The target is a gamma-butyrobetaine hydroxylase-like N-terminal domain-containing protein: MKPTDIQIIGEEMAIKWDNGDESFVRLAKLRKACPCAGCKGEMDVMGNLYKGPDRPYKLSSFRIRTIKYVGGYAIQPTWEDDHSSGLFAFDYLRAVADSPGDE

The starting binder is a nanobody, numbered sequentially along its chain: DVQLVESGGGLVQPGGSLRLSCAASGRTSGILAMGWFRQAPGKEREFIGAIFWFGGDTYYALSEKGRFTISRDNSKNTLYLQMNSLRPEDTAVYYCAAIGLGSREYSEFKYWGQGTLVTVSS

Structure prediction before any mutation:
Amino acid sequence: MKPTDIQIIGEEMAIKWDNGDESFVRLAKLRKACPCAGCKGEMDVMGNLYKGPDRPYKLSSFRIRTIKYVGGYAIQPTWEDDHSSGLFAFDYLRAVADSPGDE
Amino acid sequence: DVQLVESGGGLVQPGGSLRLSCAASGRTSGILAMGWFRQAPGKEREFIGAIFWFGGDTYYALSEKGRFTISRDNSKNTLYLQMNSLRPEDTAVYYCAAIGLGSREYSEFKYWGQGTLVTVSS
């Protein structure tokens, strides 16, 4: 499935899907789930996922400047802090939107 | 909540192969990664390997390179462990586990199955 419309409403991304579903995801949650290599983290030999020290987010880290659709399978946000390396495949985007808050 | 159920354990001869499955159910959209652990009697639980649920990156413990392969089928919410060239030392209870989506600096496997016994013996 894929988005037919994406809008930023306050501090959330509103996503309409091609099957008629709608999703709402907080921008801070989306930013913290960024799948780029720098944000994704690494697993150690004991099975612990280490994402590195908490990064110094600013208010601009949680605001989207633009969104680019990529290859018909993903979106790539550019955040106001100039971060743009995350490619959210549509199935991952849906998973982030559907997950409970921070676990 | 996420529920994990392992299957495929049993008795196998040395040198044999076995494929374990782990079916995930419940709120599976919140899974970031799934992995396999094992625990032999009297030993600490040992990490085998894991896979990120989206994107498919895999990680293996150094001790099991080459004999074990982790894979997934997202359409069935199922994780697999293919074990080849099995040895009696591989006898253990094998556990499926999952890490949930989140922003924490450090995340551990939070969801666990009940385990499936693998016995490697003549």

Every structure and binding outcome here is predicted, and none has been measured.

We begin with p.Arg27Met + p.Leu101Lys + p.Arg104Tyr on the binder; predicted affinity decreases relative to the starting design, our reference until something beats it. In the binder's CDR3, Leu101 rests against target Tyr92 and Ser99, while binder Arg27 and Arg104 only graze the surface. The variant cannot be placed reliably on the target. A charge replacing that leucine is a plausible culprit, though it is not tested alone.

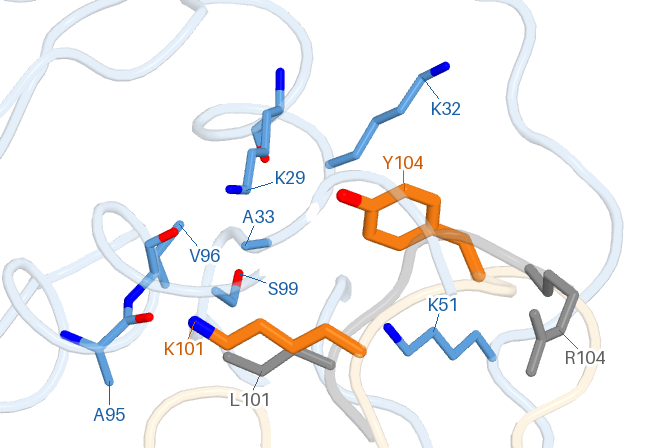
Here p.Leu101Lys + p.Arg104Tyr is overlaid on the earlier pose near target Lys32, Lys51 and Ser99, with old side chains gray, new ones orange and target residues blue. These views use one predicted model apiece and draw its polar contacts as dashes; the text follows the consensus of the predictions, so the two can differ.

Taken as a whole, the p.Arg104Tyr + p.Glu105Asp + p.Glu108Ile variant is predicted to bind about as tightly as the reference. Binder Glu105 makes a backbone hydrogen bond with target Lys51, but sits near the like charge of target Asp54. The shorter aspartate does neither, and binder Ser103 loses its contacts too, while the new tyrosine and isoleucine merely brush the target. Relief from repulsion may offset the losses. We keep the starting design.

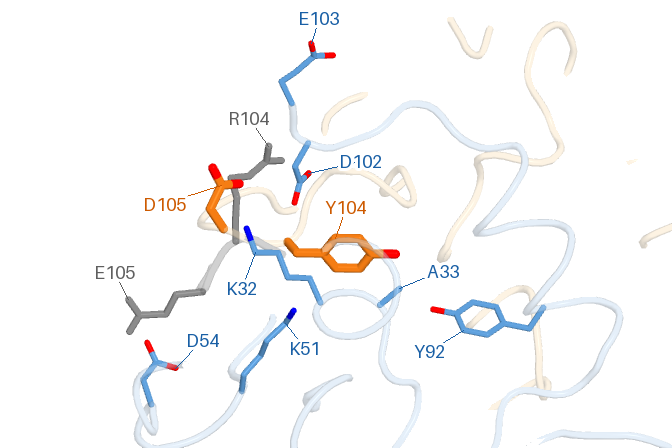
We see p.Arg104Tyr + p.Glu105Asp with target Lys32, Lys51, Asp54 and Asp102.

Once p.Phe109Glu is introduced, the modelled interaction weakens. The binder's phenylalanine lies against target Met43 and Gly47, and with glutamate no dependable complex emerges. A methionine and a glycine probably offer a carboxylate little in return for the water it must shed.

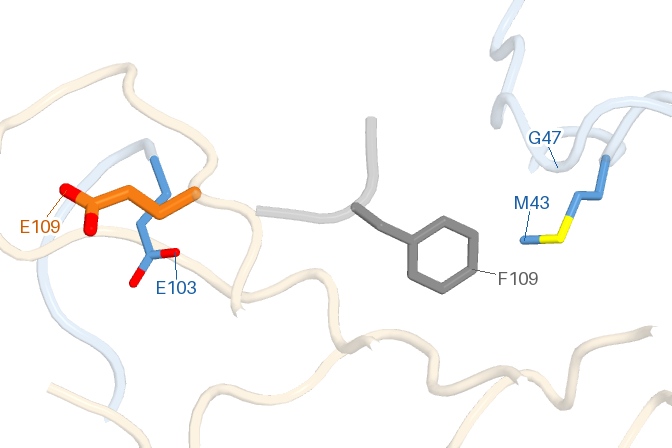
This is p.Phe109Glu, overlaid on the earlier pose beside target Met43 and Gly47.

What happens to predicted binding with p.Phe54Tyr is that it goes up sharply. This CDR2 ring sits against the target helix bearing Asp91, Tyr92 and Ala95, both before and after. Elsewhere, binder Tyr59 gains a hydrogen bond to the backbone of target Gly41, and binder Tyr106 meets target Tyr50. A hydroxyl may suit this partly polar patch, but it makes no hydrogen bond to the target itself, so the contacts do not fully explain so large a gain. This becomes the reference.

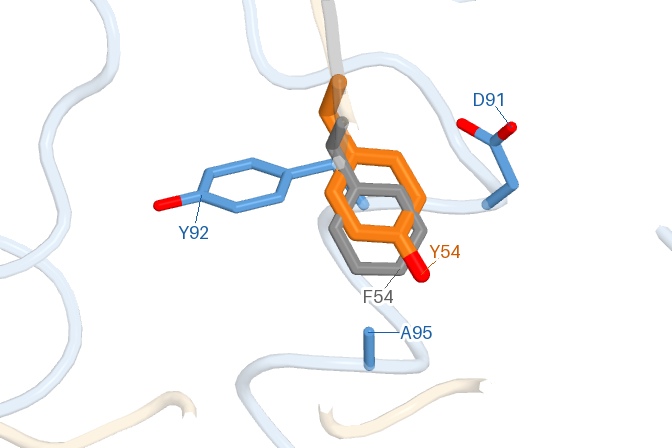
Target Asp91, Tyr92 and Ala95 are drawn around p.Phe54Tyr.

A quick pass on p.Leu101Ile + p.Arg104Lys + p.Phe109Tyr: it seems to help predicted binding. Binder Ile101 keeps the leucine's current partners, target Ala95 and Ser99, and adds Val96. Binder Lys104 stays against target Asp102 and gains a backbone hydrogen bond with it, while binder Tyr109 adds a hydrogen bond to the backbone of target Gly47. These conservative changes may each refine the fit, but we cannot divide the credit. All three are carried forward.

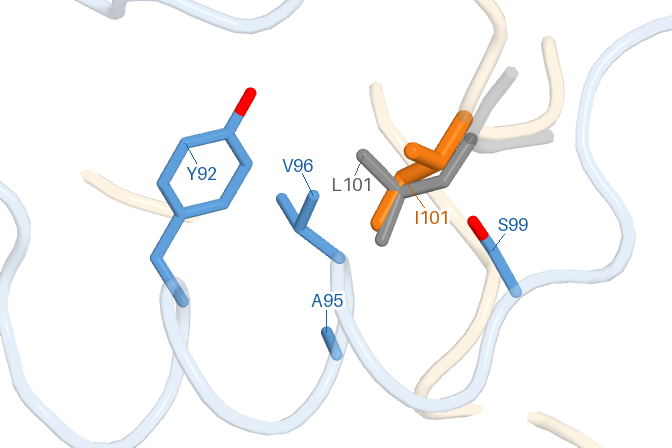
Here p.Leu101Ile appears with target Tyr92, Ala95, Val96 and Ser99.

The change p.Tyr109Leu leaves the binder's predicted hold on the target far looser than the reference's. The tyrosine's packing and hydrogen bond at target Gly47 disappear, leucine finds no lasting partner, and the binder sits differently. Since phenylalanine also fits here, I infer that the site favors an aromatic ring, and that being hydrophobic is not enough. Tyrosine stays.

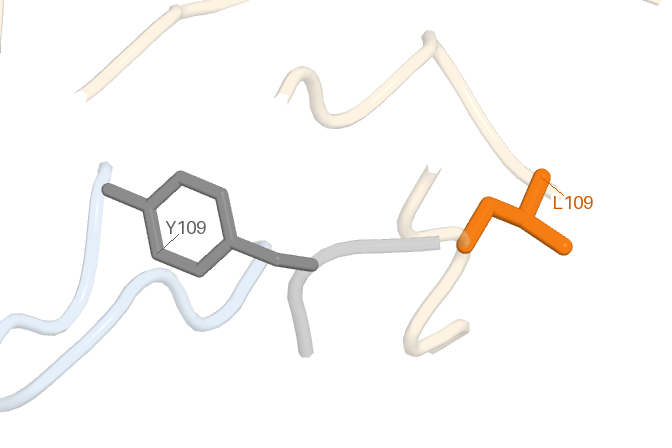
For p.Tyr109Leu, the old binder is overlaid on the new pose, with no target residue near enough to draw.

Next is p.Ser103Glu + p.Tyr106Arg + p.Ser107Val on the binder; computed affinity increases relative to the reference. Binder Ser103 already touches target Lys32 and Asp102, but the longer, charged glutamate forms salt bridges with target Arg26 and Lys32 and leans on Lys29. Binder Arg106 keeps the contact with target Tyr50 and gives up Asn48, while binder Val107 preserves the backbone pairing with target Leu49. The salt bridges are the likeliest explanation, though they are not isolated. This variant is our new reference.

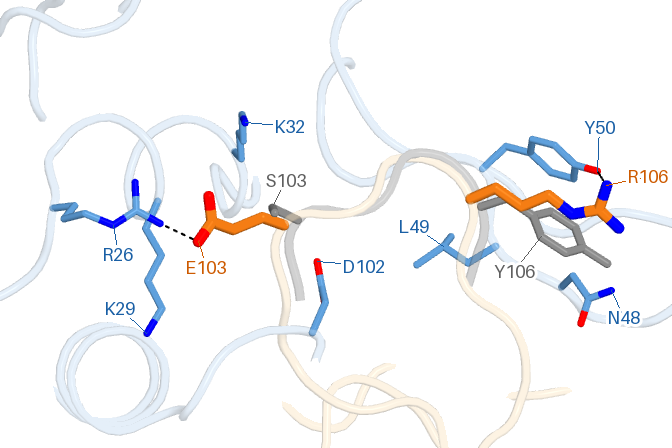
We see p.Ser103Glu + p.Tyr106Arg with target Arg26, Lys29, Lys32, Asn48 and Tyr50.

Taken alone, the p.Lys104Trp variant is expected to bind far less tightly than the reference. The lysine's contacts with target Asp102 give way to a ring against target Lys32. Its neighbours suffer too: binder Gly102 loses its hydrogen bond to target Lys51, and binder Glu103 its salt bridge to target Arg26. Tyrosine was tolerated here in a different combination, so perhaps the larger indole disturbs this particular arrangement of the loop. We keep lysine.

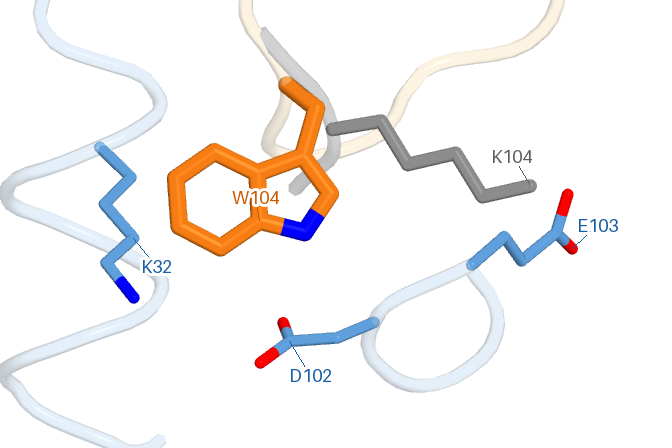
Target Lys32, Asp102 and Glu103 are drawn around p.Lys104Trp.

Once p.Ala33Arg + p.Val107Glu + p.Tyr109Glu is introduced, the predicted interaction weakens greatly, with no convincing arrangement of the pair. In the reference, binder Ala33 just reaches target Met43, binder Val107 pairs with target Leu49, and binder Tyr109 covers target Gly47. Charges probably suit this nonpolar stretch poorly, and glutamate at 109 has already fared badly alone.

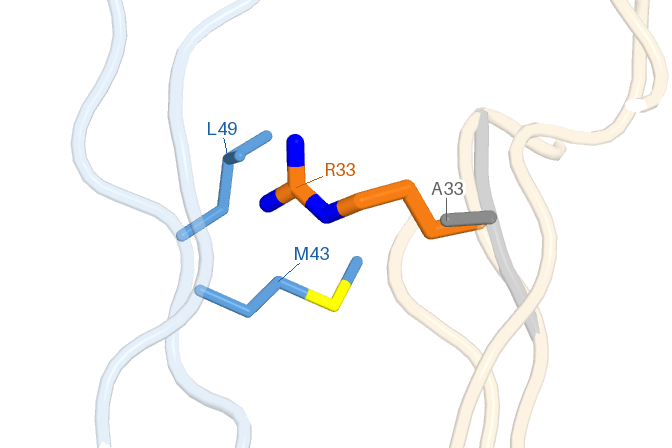
This is p.Ala33Arg, overlaid on the earlier pose beside target Met43 and Leu49.

With p.Ser29Ile + p.Gly102Glu + p.Val107Tyr, what happens to modelled binding is that it goes down steeply. Binder Ser29 scarcely meets target Ala95, whereas binder Gly102 and Val107 make backbone hydrogen bonds with target Lys51 and Leu49. The variant has no reliable placement to inspect. Replacing glycine may crowd or stiffen the loop, but that remains a guess.

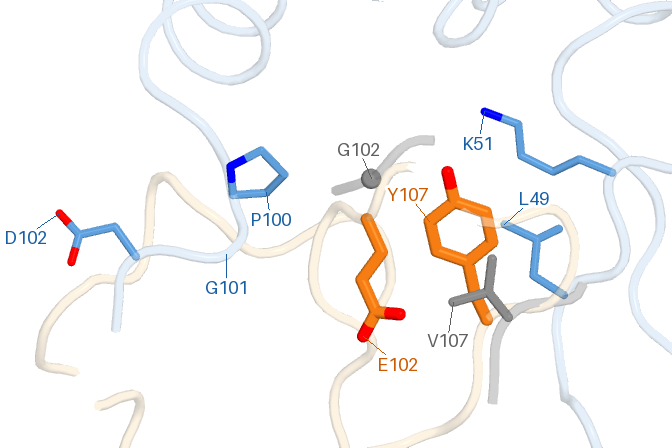
Here p.Gly102Glu + p.Val107Tyr appears with target Leu49, Lys51 and Asp102.

A quick look at p.Arg27Met + p.Lys104Asp + p.Val107Tyr: it seems to hurt predicted binding badly. Binder Met27 still rests on target Pro100, and binder Tyr107 keeps its backbone pairing while adding contact with target Leu49 and Lys51. Binder Asp104, however, lets go of target Asp102, plausibly through repulsion. As with tryptophan there, the neighbouring hydrogen bond to target Lys51 and salt bridge to target Arg26 vanish, which makes position 104 the main suspect.

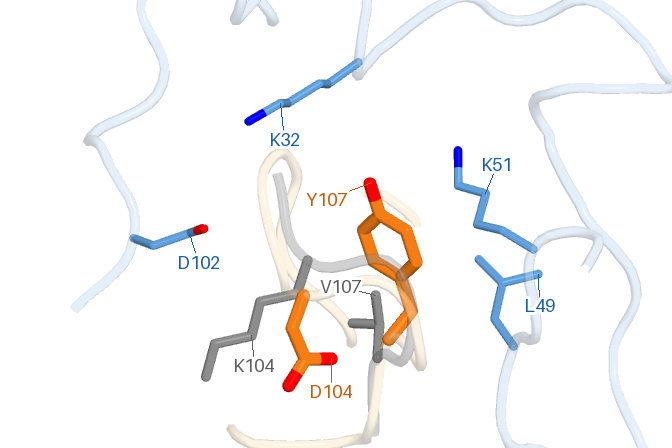
We see p.Lys104Asp + p.Val107Tyr with target Lys32, Leu49, Lys51 and Asp102.

The combination p.Arg27Glu + p.Gly102Asp + p.Tyr109Pro leaves the computed hold on the target much looser, and no trustworthy complex forms. In the reference these binder positions meet target Pro100, Lys51 and Gly47, respectively. Proline removes the aromatic ring and constrains the backbone, while aspartate replaces a flexible glycine near target Asp102. Either could be enough, and the charge reversal at 27 may contribute.

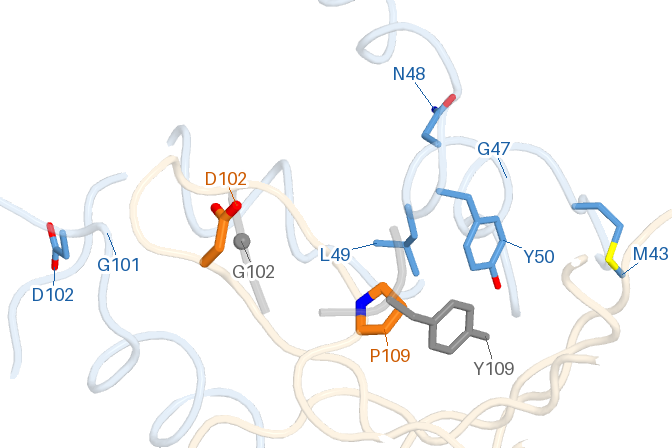
Target Met43, Gly47, Asn48 and Asp102 are drawn around p.Gly102Asp + p.Tyr109Pro.

Now p.Phe52Tyr + p.Glu103Ser + p.Val107Ser on the binder; predicted affinity decreases relative to the reference. Binder Tyr52 gains a hydrogen bond to the backbone of target Lys40 but loses touch with Met43. Binder Ser107 retains the backbone pairing, whereas binder Ser103 gives up the salt bridges to target Arg26 and Lys32. That supports the value of glutamate at 103, although lost packing could also matter. The reference stands.

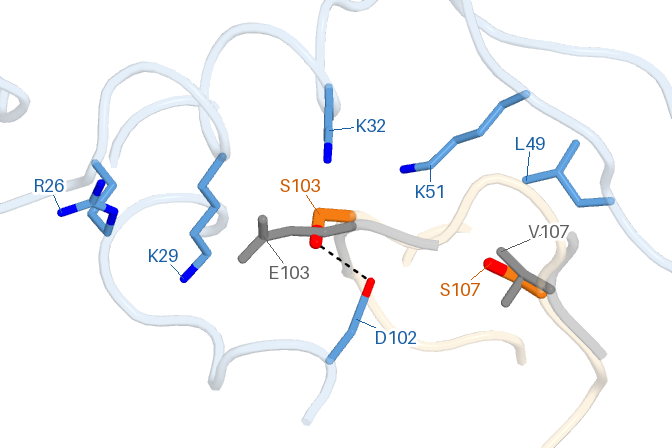
Here p.Glu103Ser + p.Val107Ser appears with target Arg26, Lys29, Lys32 and Leu49.

Taken together, p.Leu32Met + p.Tyr54Asn + p.Glu103Lys gives a variant predicted to bind far less tightly, with no settled position on the target. Binder Leu32 makes only glancing contact to begin with. Asparagine removes the ring lying against target Asp91, Tyr92 and Ala95, and lysine would face target Arg26, Lys29 and Lys32. Lost packing and repulsion are both reasonable readings.

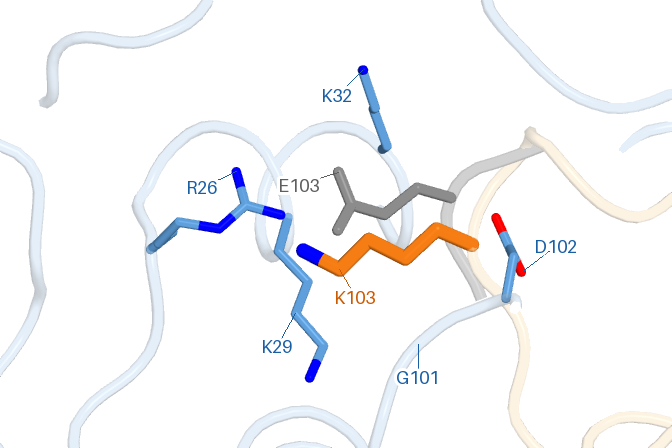
This is p.Glu103Lys, overlaid on the earlier pose beside target Arg26, Lys29 and Lys32.

Once p.Glu103Gly + p.Glu105Asp + p.Glu108Lys is introduced, the modelled interaction weakens severely. Glycine has no side chain to bridge to target Arg26 and Lys32. Binder Asp105 again loses the backbone pairing with target Lys51, and binder Lys108 drops the contact with target Asn48. An earlier variant altered 105 and 108 at little cost, so I suspect 103, though the background and the residue at 108 differ.

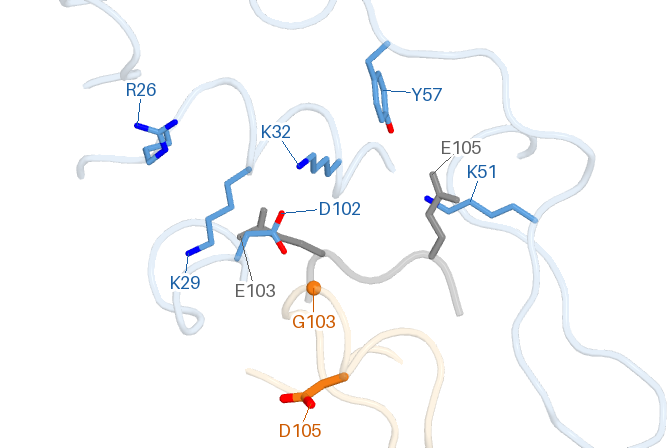
We see p.Glu103Gly + p.Glu105Asp with target Arg26, Lys29, Lys32 and Lys51.

What happens with p.Tyr109Glu is that predicted binding goes down a long way. The ring and its hydrogen bond to target Gly47 are gone, and the binder can no longer be placed with confidence. Even the improved interface apparently cannot make up for a carboxylate in place of this ring.

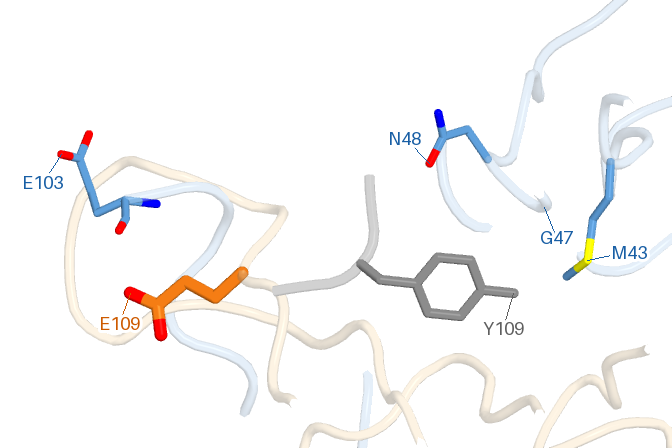
Here p.Tyr109Glu is overlaid on the earlier pose near target Met43, Gly47 and Asn48.

A quick pass on p.Leu32Arg + p.Tyr59Phe + p.Val107Ala: it seems to hurt computed binding a great deal. Where leucine only skims the target, binder Arg32 makes hydrogen bonds to target Tyr92 and the Lys40 backbone, but brings its charge close to target Lys51. Binder Phe59, lacking the hydroxyl, loses the bond to target Gly41 and the contact with Glu42, while binder Ala107 keeps its backbone pairing. The new hydrogen bonds apparently do not repay the repulsion and the losses.

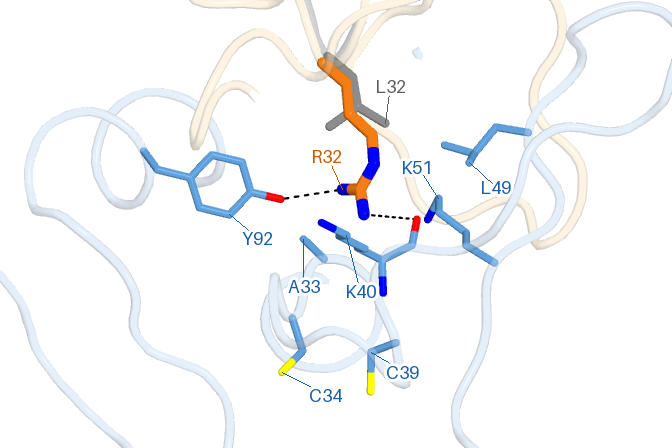
Target Lys40, Leu49, Lys51 and Tyr92 are drawn around p.Leu32Arg.

The best design therefore carries p.Phe54Tyr + p.Leu101Ile + p.Ser103Glu + p.Arg104Lys + p.Tyr106Arg + p.Ser107Val + p.Phe109Tyr. It is predicted to bind far better than the start, through an interface modelled with moderate confidence.

Here is its sequence: DVQLVESGGGLVQPGGSLRLSCAASGRTSGILAMGWFRQAPGKEREFIGAIFWYGGDTYYALSEKGRFTISRDNSKNTLYLQMNSLRPEDTAVYYCAAIGIGEKERVEYKYWGQGTLVTVSS

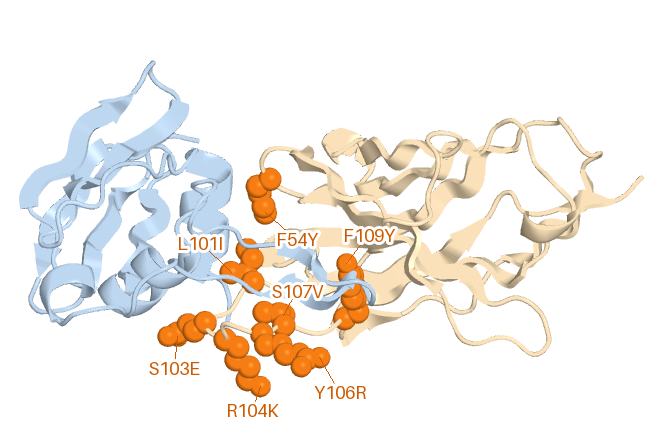
The whole final complex has the target in pale blue and the binder in pale orange, with side chains that differ from the start as orange spheres.

So what does this target want? From single changes, the predictions favor tyrosine at binder position 54, against target Asp91, Tyr92 and Ala95; an aromatic ring at binder 109, over target Gly47; and lysine over tryptophan at binder 104, beside target Asp102. From combined changes, and so less firmly, they favor glutamate at binder 103, facing target Arg26 and Lys32; a branched hydrophobic residue at binder 101, near target Ala95 and Val96; and tyrosine at binder 59, bonding to target Gly41.

The favored models also keep binder Gly102, Glu105 and Val107 making backbone hydrogen bonds along target Leu49 and Lys51. Binder Phe47 and Phe52 cover nonpolar residues from target Met43 to Leu49, and binder Asp57 pairs with target Lys40, although none of these is tested alone.

The predictions argue against glutamate or leucine at binder 109 and tryptophan at 104. More tentatively, they argue against acids at binder 102 and 104, positive charges at binder 32, 101 and 103, and any change that adds a contact while disturbing the bonds around it.